The target, a DUF2218 domain-containing protein from Gammaproteobacteria: MIATTTVKTATPSKYINRLCKHFAHKVTVQYDDNQGEVIFNVGKGLIAKMADGLIMTAEADTQENLATVIEIMDRHFVRVAWQEELTLSWTKPSV

The starting binder, a nanobody: AVQLQASGGGFVQPGGSLRLSCAASGFTVDLNNMGWFRQAPGKEREFVSYIKLSGGSTYYADSVKGRFTISRDNSKNTVYLQMNSLRAEDTATYYCAKAKGFTNDRSVSAMAYWGQGTQVTVSS

Folding the sequences together gives this model.
Amino acid sequence: MIATTTVKTATPSKYINRLCKHFAHKVTVQYDDNQGEVIFNVGKGLIAKMADGLIMTAEADTQENLATVIEIMDRHFVRVAWQEELTLSWTKPSV
Amino acid sequence: AVQLQASGGGFVQPGGSLRLSCAASGFTVDLNNMGWFRQAPGKEREFVSYIKLSGGSTYYADSVKGRFTISRDNSKNTVYLQMNSLRAEDTATYYCAKAKGFTNDRSVSAMAYWGQGTQVTVSS
């Protein structure tokens, strides 16, 4: 089960690094300037550079666990990108 | 772009029923917290009902508990408010909203996007 949100930003690598550094002291994280993968107990979060910003992906096996990954990613991204004053809108990817 | 379109309002006699619809685009309704609010002329917009993202709890203002039911149809990306046993005091413009985040704050200030309202008029 997958959910995504996209963010327009001129500085995608800045937010990838901020978010992943924040998670690295809590959970397993691998990242570089272009992408990051964060492994939670209940699923995983992805953050990646795209053409005019970044995309975040939440992944889990159940809807309840997916909701947990979404809430964690949303809360922490909005915090590390506070100057953007963002509200994220999560969607299911097109099949 | 995020858009919300509320519809289904109308005129109804006391004791009647209506179902309001809120069609969403730019996000998936079962992945976000959603609410219904209402505003009568000369009054502040007030909370009516709230549904948390998938598998989430539902909440109701005390004035509507047992009469109104919030639900969603994920295949249509739509949130509903079933209104039963309508009373004159339910007369208002009804608005659907998407929350800013995932807290349990159900106030007007916790909502990020609003639909245009739909008028419900309950008259004897």

The site combined a helical surface, from target Q63 to V78, with an extended loop, from target E85 to K92. Along that loop, binder T28 and N32 of CDR1 and K98 of CDR3 hydrogen-bonded to the backbone, while binder D30 formed a salt bridge with target K92. Binder L31 and F102 each reached both target I70 and W90, and binder L53 of CDR2 rested on target A67. Numbering is sequential along each chain and follows no antibody scheme.

All structures and outcomes here were computed, and none was measured in an experiment. Each mutant was made from, and compared with, the best design so far, called the incumbent.

Here is what N32P/S54E did to the starting binder: it lowered predicted affinity. Binder N32 had hydrogen-bonded to the backbone of target W90, while binder S54 only grazed target Q63. The mutant could not be placed reliably on the target. Proline cannot donate a hydrogen bond and restricts a loop's shape, which made it a suspect, but the two swaps were not separated.

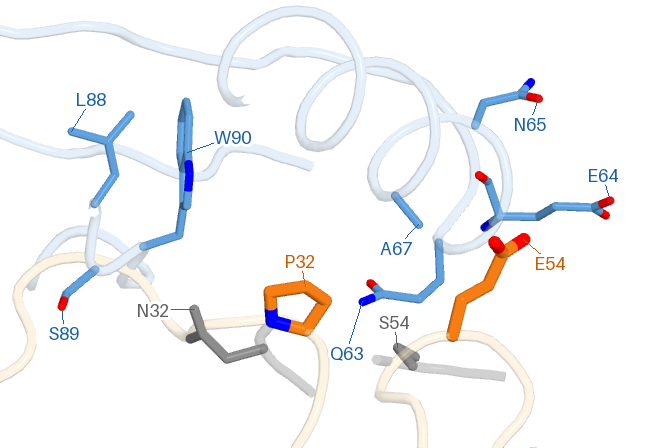
N32P/S54E laid onto the earlier pose near target Q63, A67 and W90, with old side chains gray, new ones orange and target residues blue. In every panel, a dashed line is a polar contact in that particular model; the discussion ignores those that don't recur across predictions.

When L53F went into the binder, modelled affinity for the target fell. The leucine had sat against target A67, and the phenylalanine version had no dependable pose. Both side chains are hydrophobic, so the trouble may have been fitting a broad, rigid ring against the helix.

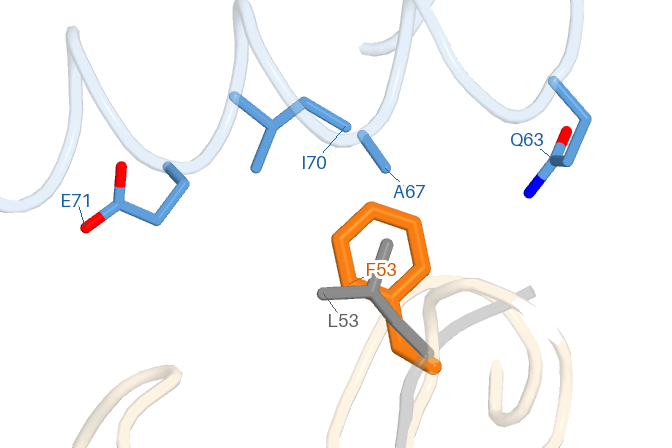
L53F beside target Q63, A67, I70 and E71.

In this model, L31H appeared to leave the binder worse at binding the target. Binder L31 had nestled among target I70, W90, T91 and K92, where helix and loop met. The mutant's placement was uncertain, but a polar imidazole was probably a poor substitute for leucine against isoleucine and tryptophan.

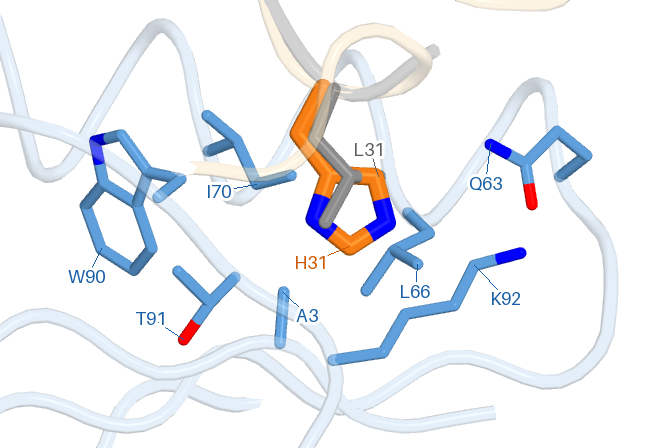
L31H laid onto the earlier pose, among target I70, W90, T91 and K92.

The predicted binding outcome for G26S/N32F, set against the incumbent, was a loss. Binder G26 had only brushed target S89 and T91, and no trustworthy complex emerged for the mutant. Phenylalanine could not supply the asparagine's hydrogen bond to target W90, and replacing glycine might have constrained CDR1. Either swap could have been responsible.

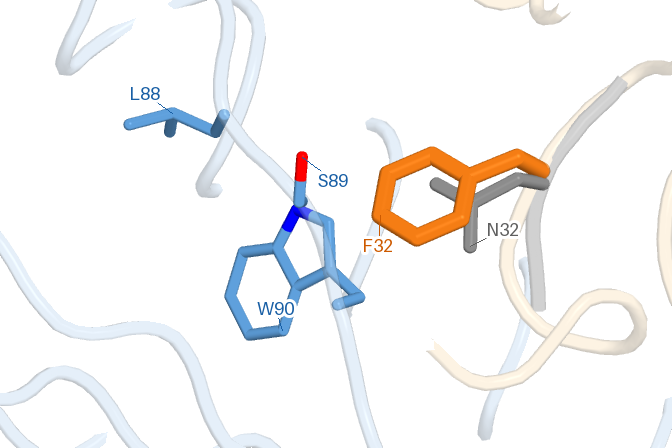
N32F laid onto the earlier pose, beside target L88, S89 and W90.

What T28D did to this binder was raise predicted affinity sharply, and the mutant became the incumbent. Like the threonine, the aspartate paired its backbone with that of target W90, hydrogen-bonded to the backbone of target K92 and lay against that lysine. It also touched target T91, and binder L53 now reached target I70. A negative charge near the lysine may have helped, although no new salt bridge appeared, and these small changes only partly explained so large a gain.

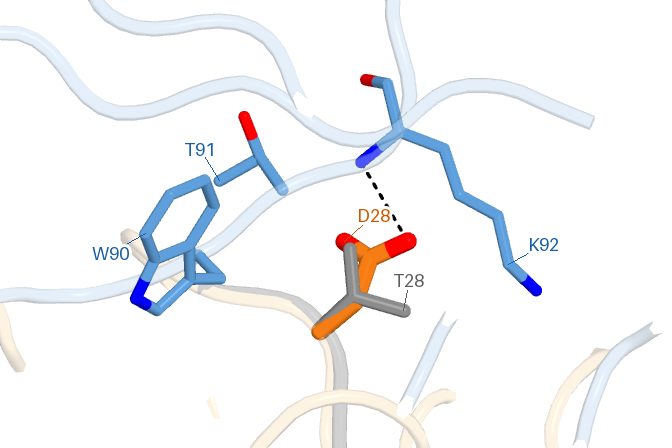
T28D alongside target W90, T91 and K92.

With K52R put into the binder, predicted affinity held about level. The CDR2 lysine had made no consistent contact, whereas the arginine formed a salt bridge with target E71. Charged groups give up water to pair, which may have cancelled the benefit. The swap was not kept.

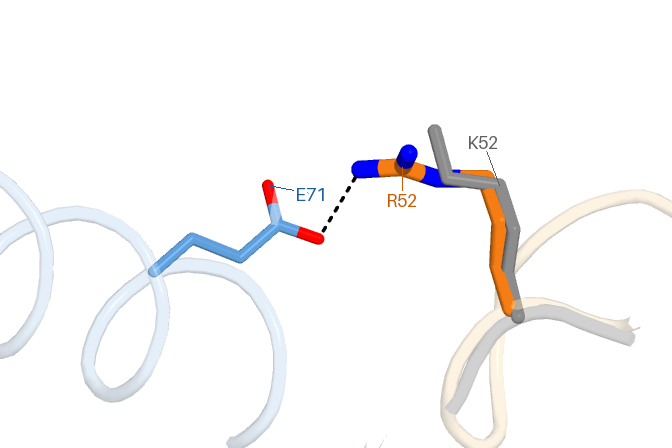
K52R with target E71.

In the model, L53F, now on the T28D background, appeared to leave the binder far worse at binding. Here the leucine had touched both target A67 and I70, and again the ring yielded no reliable pose. Losses on two backgrounds suggested that this patch suited leucine's smaller, branched shape.

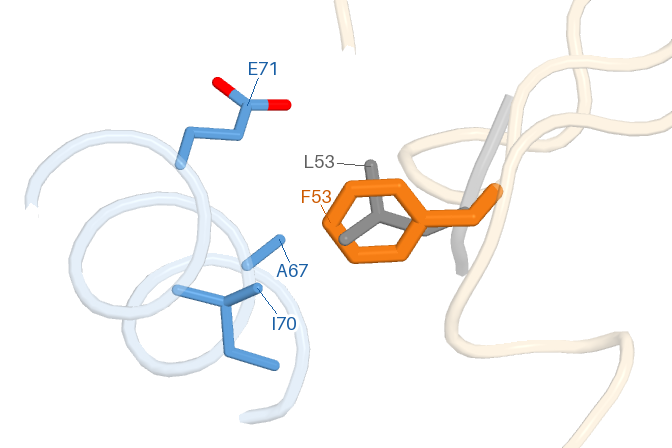
L53F near target A67, I70 and E71.

For K100L, the computed outcome against the incumbent was a large loss. Binder K100, in CDR3, had only skimmed target T87, and the mutant's position was unresolved, so the contacts did not explain the drop. Removing a positive charge, or putting a greasy side chain in its place, may have unsettled CDR3.

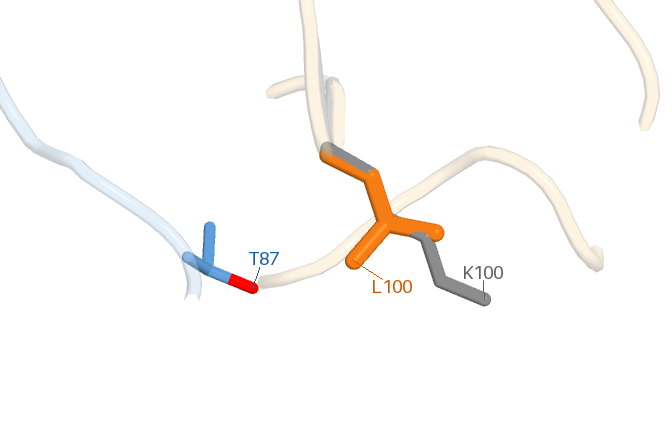
K100L next to target T87.

Here is what N32V did: it lowered predicted affinity steeply, leaving no credible pose. This time binder N32 was changed alone. Valine is close to asparagine in size but branches near the backbone and has no polar side-chain group, so the missing hydrogen bond to target W90 was a likely contributor.

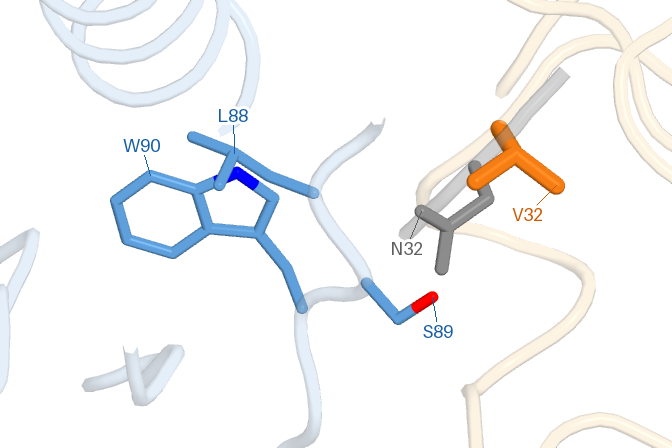
N32V beside target L88, S89 and W90.

When F102N was introduced, modelled affinity rose, and the swap joined T28D in the incumbent. The phenylalanine had spread across target I70, E71, D74 and W90. The asparagine concentrated on target D74, resting against it and hydrogen-bonding through both backbone and side chain. Meanwhile, binder N32 settled against target S89 and W90, and binder K52 gained a salt bridge with target E71. A small polar residue seemed to suit this acidic stretch of helix, and perhaps let neighbouring loops sit closer.

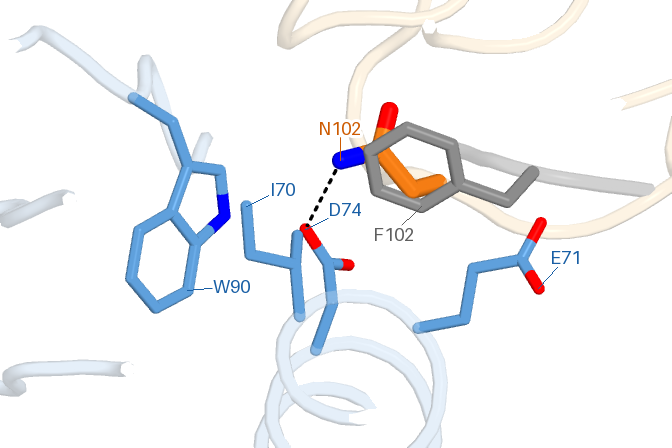
F102N among target I70, E71, D74 and W90.

As modelled, F27S appeared to make the binder far worse at binding the target. Binder F27 had made only glancing contact with target S89, W90 and T91, too little to explain why the mutant could not be placed with confidence. An aromatic residue here often supports CDR1 from within a nanobody, and serine may have removed that support.

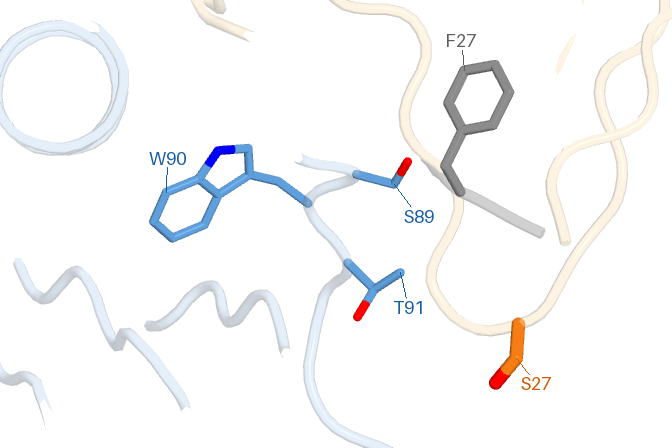
F27S laid onto the earlier pose, near target S89, W90 and T91.

The predicted result of N102Y/A110E, relative to the incumbent, was a heavy loss. Binder N102 had been hydrogen-bonded to target D74, while binder A110 had no lasting contact. The mutant gave no dependable complex. A bulky ring could have disrupted the bonds to the aspartate, but the added negative charge could not be ruled out.

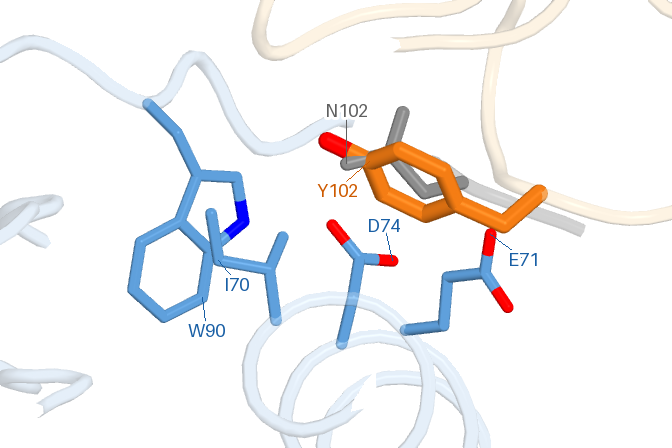
N102Y with target I70, E71, D74 and W90.

What N32M did to the binder was lower its expected affinity. Methionine kept the asparagine's contact with target S89 and W90 and extended it to target L88, but the hydrogen bond to the tryptophan's backbone was gone. Wider contact apparently did not repay that bond, in line with the other swaps at this position.

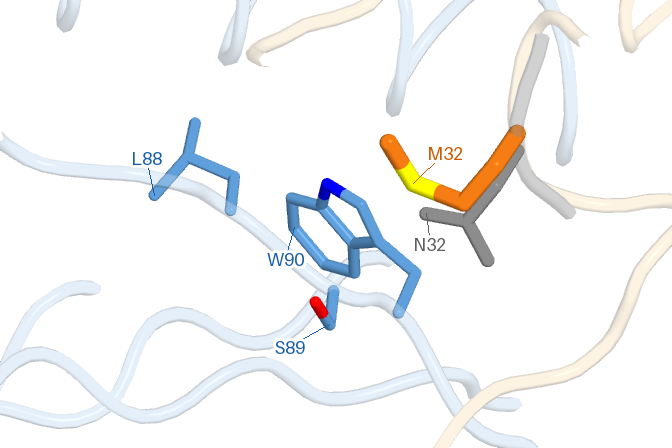
N32M alongside target L88, S89 and W90.

When N102R went in, predicted affinity fell a long way. The asparagine's close fit to target D74 gave way to an uncertain pose. Arginine might look like a natural partner for an aspartate, but its length probably did not suit a spot where the binder's backbone already lay within hydrogen-bonding distance.

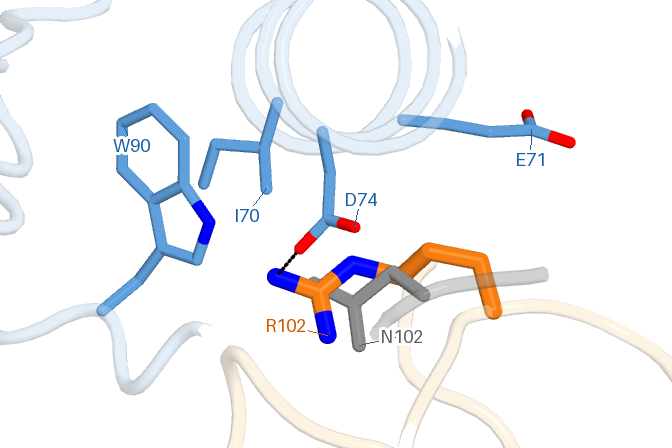
N102R near target I70, E71, D74 and W90.

In this model, N102Q appeared to leave the binder about as good at binding as before, and the incumbent stayed. Glutamine kept a side-chain hydrogen bond to target D74 and also touched target E71, but its backbone no longer bonded to the aspartate. Binder N32 lost contact with target S89, and binder K100 lost a backbone pairing that it had by then formed with target L88. The longer amide seemed to preserve the main interaction while trading others.

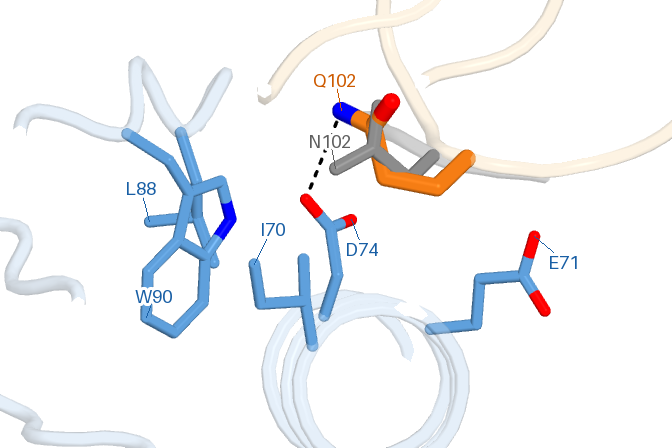
N102Q among target I70, E71, D74, L88 and W90.

The computed binding outcome for K52R/A110G, compared with the incumbent, was a gain, and both swaps were carried forward. Arginine kept the lysine's salt bridge with target E71, and binder position 110 made no regular contact before or after, so the contacts offered no explanation. K52R alone had been a wash, but that was before F102N, so neither swap could take the credit.

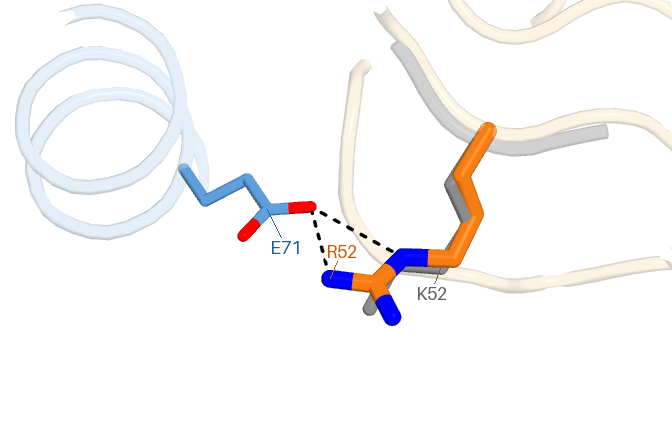
K52R beside target E71.

Here is what A99L did to this binder: it cut predicted affinity severely. Binder A99 had lightly touched target T87 and L88, and the leucine made no stable contact. Binder K98 lost a hydrogen bond to target S89, binder N32 lost contact with that serine, and binder K100 lost a salt bridge with target E85. Although binder L31 gained contact with target I70, the extra bulk seemed to have shifted the neighbouring CDR3 residues. The swap was dropped.

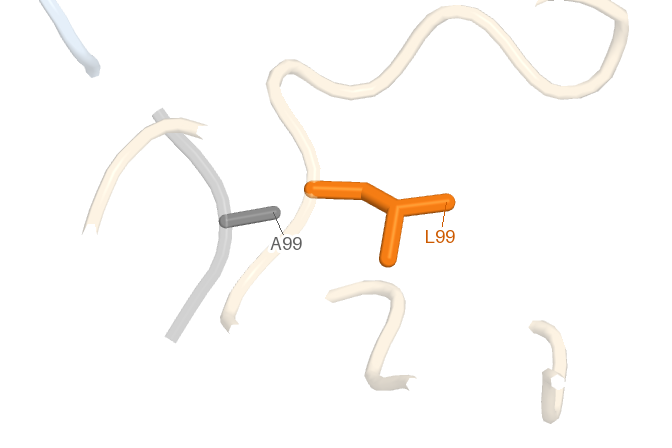
A99L, with no target residue close enough to be drawn.

The best design overall carried T28D/K52R/F102N/A110G and had a confidently modelled interface, with predicted binding far better than at the start: AVQLQASGGGFVQPGGSLRLSCAASGFDVDLNNMGWFRQAPGKEREFVSYIRLSGGSTYYADSVKGRFTISRDNSKNTVYLQMNSLRAEDTATYYCAKAKGNTNDRSVSGMAYWGQGTQVTVSS

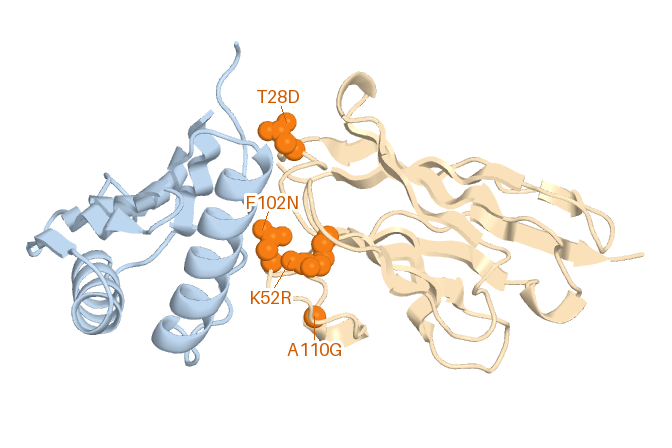
The whole final complex, with the target pale blue, the binder pale orange and side chains that differ from the start as orange spheres.

The predictions favored a binder that followed the target's extended loop with hydrogen bonds to its backbone: binder D28 to target W90 and K92, binder N32 to target W90, and binder K98 and K100 to target L88. Salt bridges closed each end, from binder D30 to target K92 and from binder K100 to target E85. Binder L31 supplied a nonpolar contact with target W90, and binder A112 and Y113 covered target T87.

On the helix, they favored leucine at binder position 53 against target A67 and I70, a positive side chain at binder position 52 facing target E71, and an amide, asparagine or glutamine, at binder position 102 for target D74. They argued against giving the binder an aromatic ring at 53 or 102, arginine at 102, histidine at 31 or a nonpolar residue at 32. They also favored keeping binder F27, A99 and K100, where swaps were very costly even when the original residue had scarcely met the target.